An arginine on the face of a helix is the most distinctive residue of this site on the target, a syntaxin-8-like protein from Neognathae birds. The starting nanobody meets it in three ways: by packing, by a salt bridge and by backbone hydrogen bonds. All structures and outcomes here come from computational prediction, and real binding may differ.

Target sequence: PPLVRRLSLYDASCQIAQEIAEKIQERNRYQRNGESSAKLNVVIRSSLQNLREKIDQLKDLLLRAVSTHQVTQLEGDRRQNLVDDLLTRQKQLQASYKNEGPEPDMI

Starting nanobody: QVQLVESGGGLVQVGGSLRLSCVVSGSIIILGVMGWYRQAPGKRREMVADIRSNGNTNYAGSVKGRFTISRDNAKKTSYLQMNNVKPEDTGVYYCRLETWDEYWGQGTQVTVSS

The two are predicted to dock like this:
């Protein structure tokens, strides 16, 4: 088979975050319509946990890359900001799922 | 996989307008910083404008007030509106997406004629 080109772990995690946002909006539509969202809630919860695990992986990989000088300090700082933003996004999604924050933006 | 495709380049008269588009394709993404760069013959590639996912923009001094960058997240597209173009705006215009890695388009030629 042809070689499969991989997204970076960061880009794949951003895709997961976007999918979670879409599912939360779908969940909210079901609730507004008086429809059950039980199956969707299970998927959302597992996806939120999966996203957190990938963010933890990103943190570990970045720490190793900086400590072994595989990236410059400037590039390390830039990537750390990306990971921090993704973590903030995960927390926003968690809050939105619990109905403690605004409905997440779709990108 | 991520691919950037520019369109909208061409010939434009001095003082005229042109709109460039860059579509991001792939299975992805929460997009990072989208930008436009240009390269005139014999010169280094230079930043023209960029726009962050939150909508914040930056412009090179030489284009401020004349060019406007925007993005449509639903369409995964950035736009560069070029108004009141000058001969110095001639060059190849490249779209850039900066996320974990950076991605570039193939470039589109803009030629400003008198």
């Amino acid at each position: 088979p042809p070689l499969v080109r991989r997204l970076s772990l960061y880009d794949a995690s951003c895709q997961i975050a976007q999918e979670i946002a879409e599912k939360i909006q779908e969940r909210n539509r079901y609730q507004r319509n008086g429809e059950s969202s039980a199956k969707l809630n299970v998927v959302i919860r597992s996806s939120l946990q999966n996203l957190r695990e990938k963010i933890d992986q990103l943190k570990d990989l970045l720490l190793r890359a900086v400590s072994t000088h595989q990236v410059t300090q400037l590039e390390g700082d830039r990537r750390q900001n990306l990971v921090d933003d993704l973590l903030t996004r995960q927390k926003q999604l968690q809050a939105s799922y619990k109905n403690e924050g605004p409905e997440p933006d779709m990108i | 996989q991520v691919q950037l495709v520019e369109s909208g380049g061409g010939l434009v008269q001095v003082g005229g307008s042109l709109r460039l588009s860059c579509v991001v394709s792939g299975s992805i993404i929460i997009l990072g910083v989208m930008g436009w760069y240009r390269q005139a013959p014999g010169k280094r590639r230079e930043m023209v404008a960029d726009i962050r996912s939150n909508g914040n923009t930056n412009y090179a001094g030489s284009v401020k007030g004349r060019f406007t960058i925007s993005r449509d997240n639903a369409k995964k597209t950035s736009y560069l509106q070029m108004n009141n173009v000058k001969p110095e705006d001639t060059g190849v215009y490249y779209c850039r997406l900066e996320t974990w890695d950076e991605y570039w388009g193939q470039g589109t030629q803009v030629t400003v004629s008198s």

Residues are numbered sequentially along each chain, without an antibody numbering scheme. The arginine is target R78, and the binder reaches it through CDR3. Binder E98 forms the salt bridge, while T99 and W100 make the backbone hydrogen bonds. W100 also packs against target S8, Y10, L58, R79 and V83, and binder D101 pairs with R79. Target D11 takes hydrogen bonds from binder T99 and Y103. Outside CDR3, binder I28 rests on target L7 and D11, and framework N73 on target I107.

## Mutant 1: T99V

The first edit puts valine at binder T99, which hydrogen-bonds to target D11 and, through backbone, to R78. Predicted binding is reduced. The mutant has no reliable pose, so its contacts cannot be read. Valine has nearly the shape of threonine but a methyl in place of the hydroxyl, which suggests that a polar group matters beside D11.

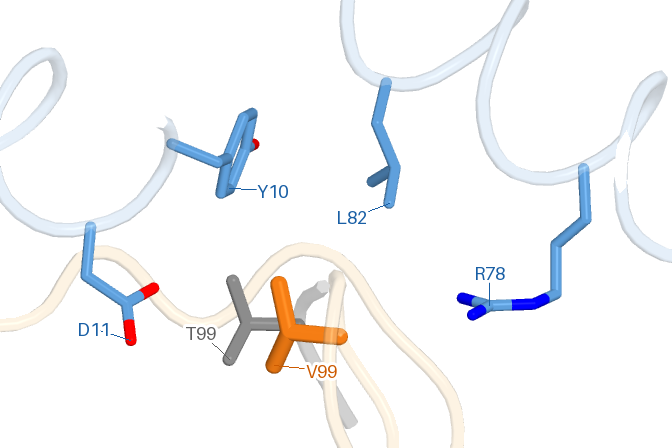
T99V is shown with target Y10, D11, R78 and L82, with the old side chain gray, the new one orange and target residues blue. Each close-up shows one of several predicted models, with close polar atoms joined by dashes; the text follows the consensus of the predictions, so the two can differ.

## Mutant 2: T99S

Serine replaces the same threonine, the partner of target D11 and R78. This mutant is predicted to bind worse than the starting design, and its placement is uncertain. Serine keeps the hydroxyl and drops the methyl, so a hydrogen-bond donor alone seems insufficient; how the side chain holds it may also count.

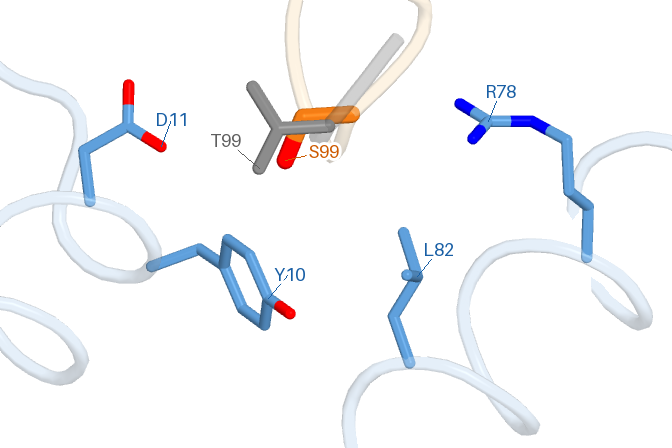
T99S is shown with target Y10, D11, R78 and L82.

## Mutant 3: T99N

T99N offers an amide in place of the hydroxyl that bonds to target D11. Predicted affinity decreases sharply, and no dependable pose emerges. Asparagine can donate hydrogen bonds, but its short side chain may present them in the wrong place.

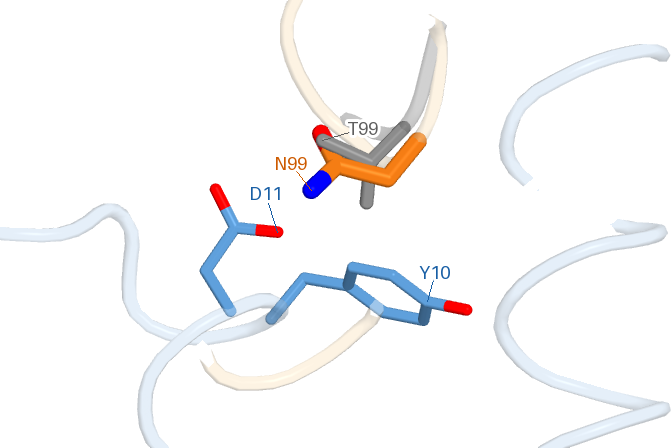
T99N, laid onto the earlier design's pose, is shown with target Y10 and D11.

## Mutant 4: T99R

Next, a long, positive arginine takes over from T99 between target D11 and R78. The edit is predicted to be harmful, and the binder's position is left in doubt. Arginine could in principle pair with D11, but its bulk and the nearby positive charge of R78 may outweigh that attraction.

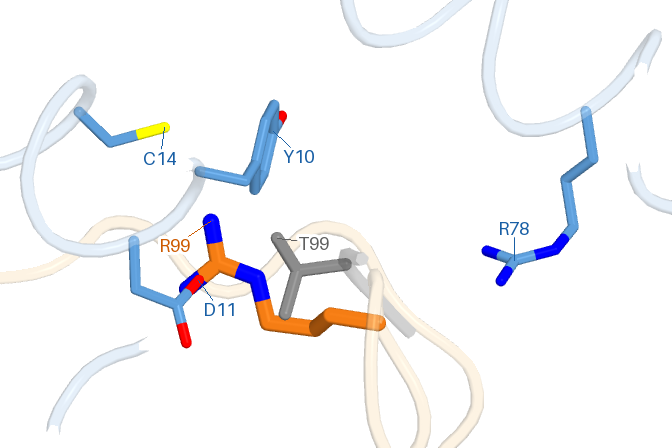
T99R is shown with target Y10, D11, C14 and R78.

## Mutant 5: T99I

Isoleucine keeps the branched shape of T99 while exchanging its D11-binding hydroxyl for hydrocarbon. Predicted binding is weaker, again without a trustworthy pose. Like valine, isoleucine has no side-chain donor for the target's carboxylate, which is a plausible cause. The starting design remains the best design so far.

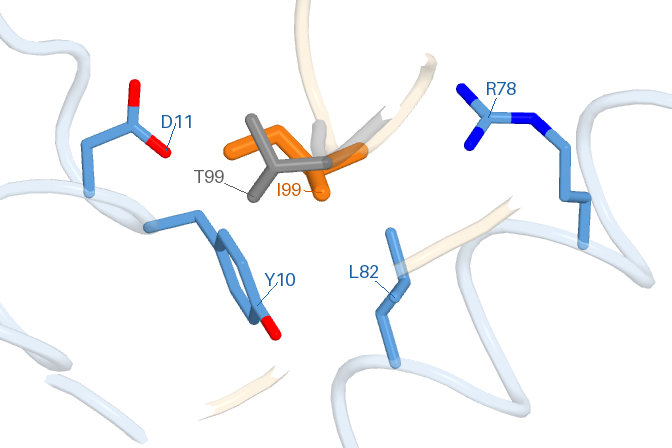
T99I is shown with target Y10, D11, R78 and L82.

## Mutant 6: V33P

Binder V33, in CDR1, has no consistent contact with the target and is changed to proline. The mutant is predicted to bind much better and becomes the best design so far.

P33 only grazes target L82, but the whole pose shifts. Binder L31 gains packing on target L86, while I28 leaves L7 and Y103 loses its hydrogen bond to D11. Two like-charge pairs also appear, binder R96 near target R78 and binder E102 near target E75. These contacts do not readily explain so large a gain. Proline restricts the backbone, so it may hold CDR1 in a shape that suits the site.

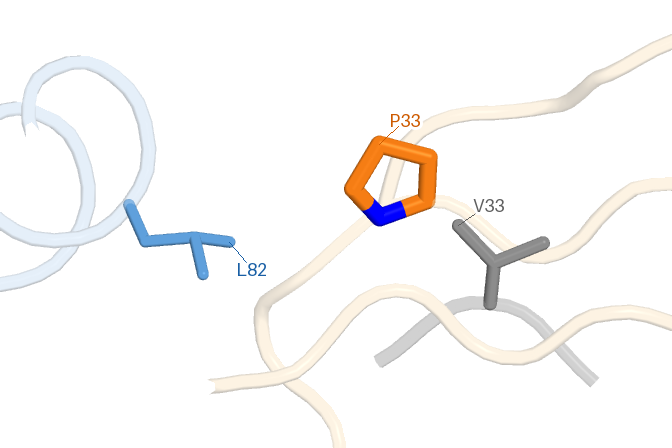
V33P is shown with target L82.

## Mutant 7: I28F

In the shifted pose, binder I28 of CDR1 lightly brushes target D11 and Q15. With phenylalanine there, predicted affinity falls steeply. F28 packs on target L7 and D11, while binder L31 loses its contact with L86. The ring may reach its new partners at the expense of the loop's overall fit, so added contact need not mean a better interface.

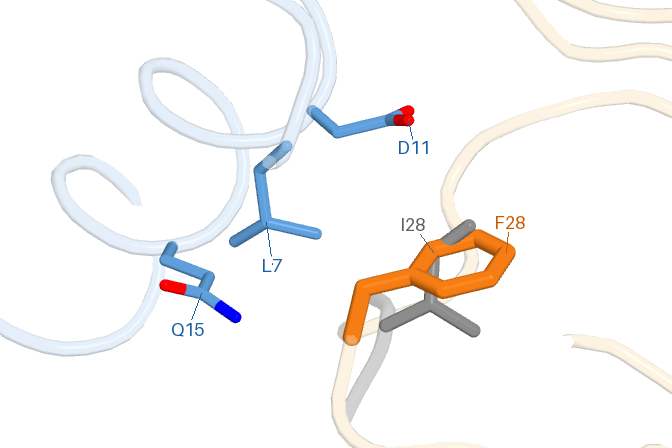
I28F is shown with target L7, D11 and Q15.

## Mutant 8: S53F

S53F places an aromatic ring in CDR2, where the binder's serine makes no lasting contact with the target. Predicted binding is improved, and the edit is carried forward with V33P.

F53 packs on target I107, a hydrophobic residue at the chain's end that the small serine left unused. Covering it probably accounts for the gain. Binder L31 loses its packing on L86 here too, so that loss alone is unlikely to explain the I28F result.

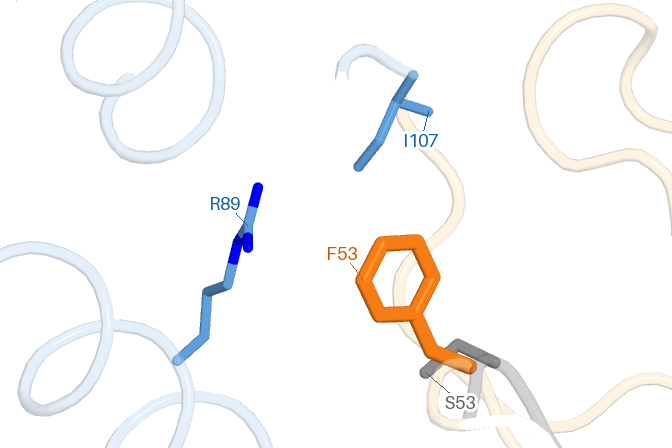
S53F is shown with target R89 and I107.

## Mutant 9: I30L

Binder I30 in CDR1 makes only glancing contact with target I107, and the edit swaps it for its isomer, leucine. The result is predicted to bind worse than the best design so far. L30 touches I107 just as faintly, so the contacts offer no explanation. Isoleucine's branching close to the backbone may help shape the loop.

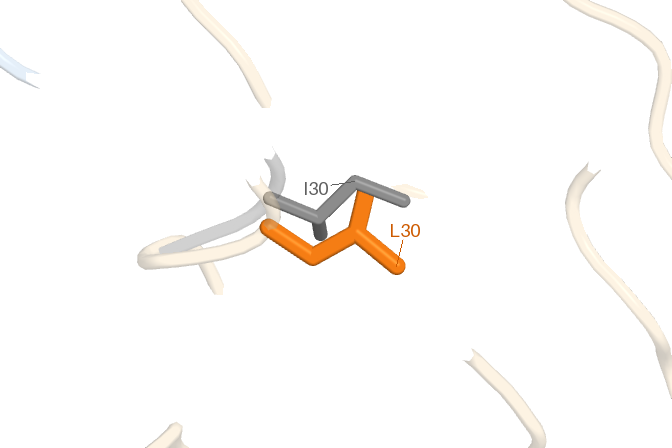
I30L is shown with no target residue close enough to be drawn.

## Mutant 10: E98D

Binder E98 packs on target R78 and forms a salt bridge with it. Aspartate keeps the charge on a side chain one carbon shorter, and predicted binding is reduced. D98 retains both interactions, so any difference is subtler than a lost contact. Glutamate's extra reach may allow better geometry against the arginine.

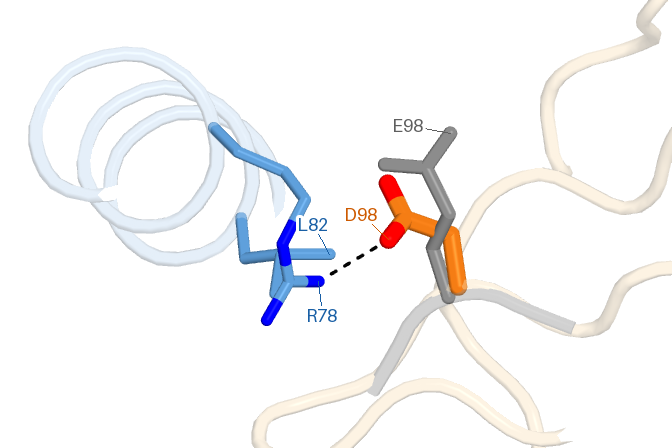
E98D is shown with target R78 and L82.

## Mutant 11: L31W

In CDR1, binder L31 packs on target C14 and I107. Replacing it with tryptophan is predicted to be very harmful. W31 keeps I107 and reaches A17, L86 and R89, but gives up C14. The salt bridge from binder R52 to target D85, present in the best design so far, disappears, as do the two like-charge pairs. The large indole probably fits only by disturbing its surroundings.

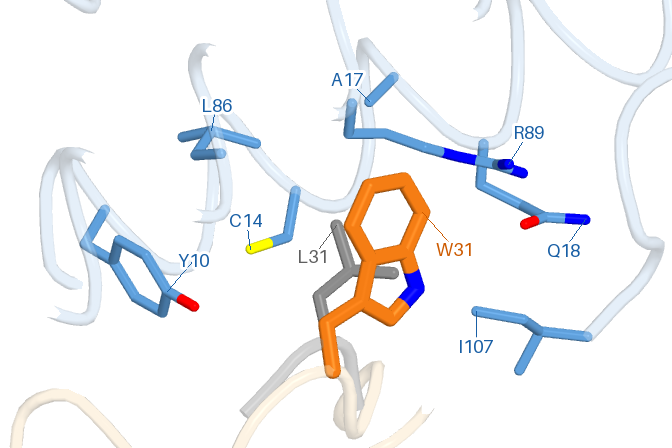
L31W is shown with target Y10, C14, A17, Q18, L86, R89 and I107.

## Mutant 12: G32H

The neighbouring binder residue, G32, sits at the very edge of contact with target Y10 and L82. Histidine here makes predicted binding far weaker, and the model cannot place the binder with assurance. There may be no room for a ring, or CDR1 may need a backbone conformation that glycine adopts most easily.

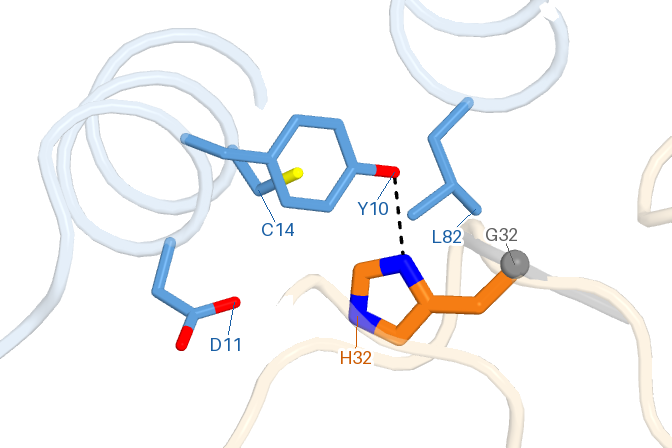
G32H is shown with target Y10, D11, C14 and L82.

## Mutant 13: T99E

In the best design so far, binder T99 keeps its backbone hydrogen bond to target R78 but no longer has a steady one to D11. The edit introduces glutamate. Predicted affinity decreases greatly, and the pose is unresolved. A likely cause is repulsion between the new carboxylate and that of D11.

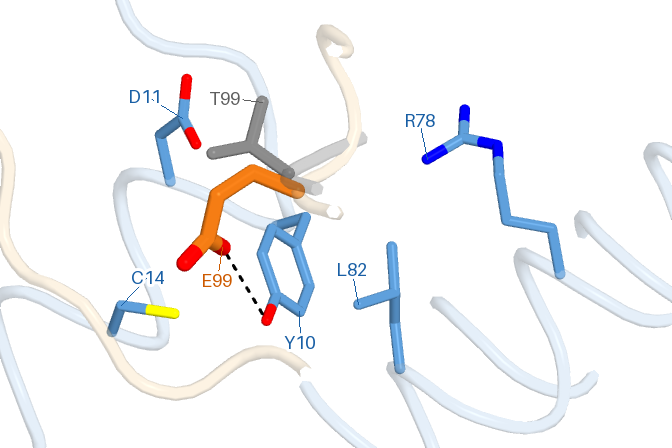
T99E is shown with target Y10, D11, C14, R78 and L82.

## Mutant 14: T99Q

Glutamine, a neutral amide, now replaces T99, whose one steady contact is the backbone bond to target R78. Predicted binding is stronger, and T99Q joins V33P and S53F in the best design so far.

Q99 keeps the backbone bond, packs on target Y10 and restores a hydrogen bond to D11. Glutamate has almost the same shape but cannot ordinarily donate that bond, so the amide probably makes the difference. Asparagine may have been too short to do the same, although it was tried in the starting design and the comparison is indirect.

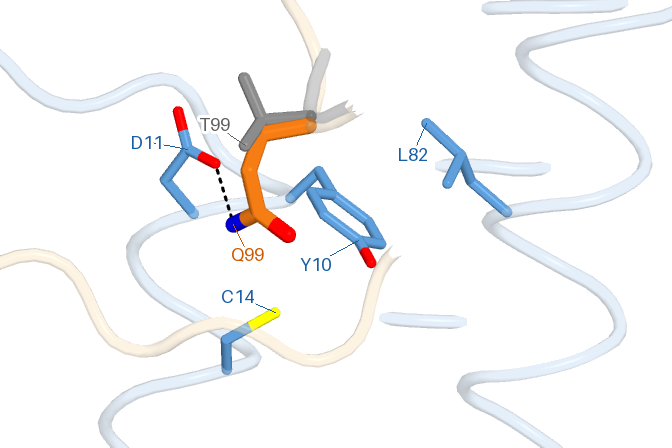
T99Q is shown with target Y10, D11, C14 and L82.

## Mutant 15: W100F

Binder W100 packs on target S8, Y10, L58, R79 and V83, with backbone hydrogen bonds to R78 and R79. With the smaller ring of phenylalanine, the mutant is predicted to bind worse.

F100 keeps most of the packing and adds L82, but loses S8 and trades both backbone bonds for one to D11. The pose shifts: binder S27 bonds to target E22, and I28 packs on D11 and C14, while the I29 contact with Q15, the L31 contact with C14 and the R52 salt bridge to D85 are lost. The full indole seems to set the binder's position on the helices.

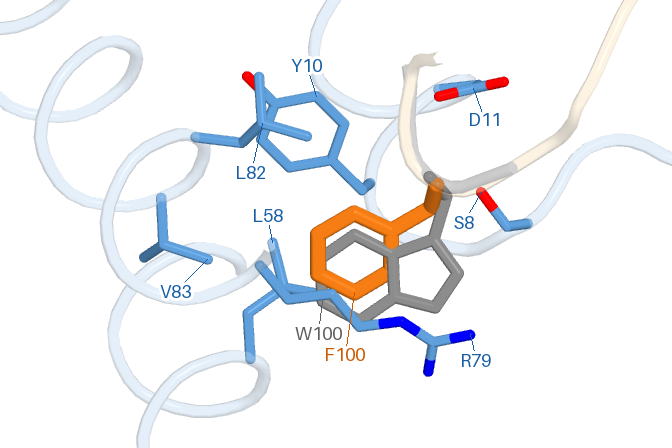
W100F is shown with target S8, Y10, D11, L58, R79, L82 and V83.

## Mutant 16: L31W

L31W is tried again, now alongside Q99, with binder L31 still packed on target C14 and I107. Predicted binding is greatly reduced. This time W31 holds both partners and adds A17 and R89, but binder E98 loses its salt bridge to R78 and Q99 its packing on Y10. In both backgrounds tryptophan gains local contact while a salt bridge breaks elsewhere, which suggests that it is too large for this position.

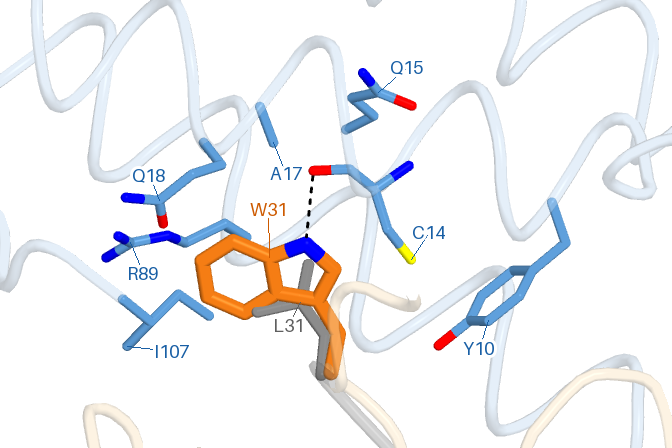
L31W is shown with target Y10, C14, Q15, A17, Q18, R89 and I107.

## What the target wants from a binder

The best design overall is mutant 14, V33P + S53F + T99Q. It is predicted to bind far better than the starting nanobody, and its interface is modelled with confidence.

Final sequence: QVQLVESGGGLVQVGGSLRLSCVVSGSIIILGPMGWYRQAPGKRREMVADIRFNGNTNYAGSVKGRFTISRDNAKKTSYLQMNNVKPEDTGVYYCRLEQWDEYWGQGTQVTVSS

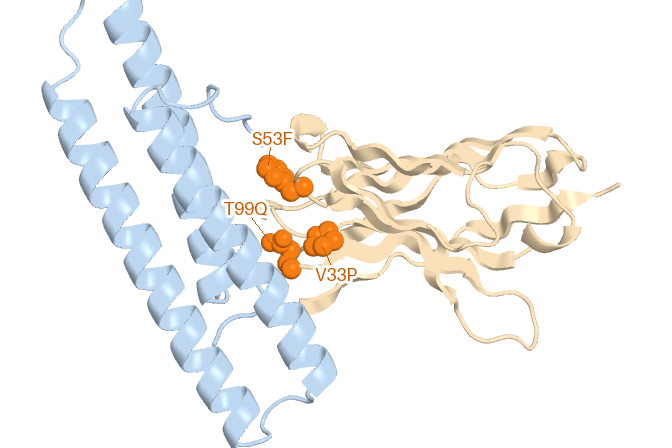
The whole final complex has the target in pale blue, the binder in pale orange and the side chains changed by V33P + S53F + T99Q as orange spheres.

The predictions favor a CDR3 that combines acidic side chains with a large aromatic anchor. Binder E98 and E102 form salt bridges with target R78, despite the like charge of binder R96 nearby, and D101 pairs with R79. Glutamate is preferred to aspartate at 98, and tryptophan to phenylalanine at 100. Position 99 does best with glutamine, a neutral donor long enough to pack on target Y10 and bond to D11.

Around this core, the predictions favor hydrophobic cover for target I107, supplied by binder I29, L31 and F53. I29 also packs on target C14, Q15 and Q18, L31 shares C14, and binder R52 pairs with target D85. CDR1 does best with isoleucine at 28 and 30, glycine at 32 and proline at 33, probably in part for the shape they give the loop.

The predictions disfavor bulky rings at binder positions 28, 31 and 32, and charged, purely hydrophobic or short polar replacements for threonine at 99. Extra contact appears to help when the rest of the interface can accommodate it, and to hurt when it displaces salt bridges elsewhere.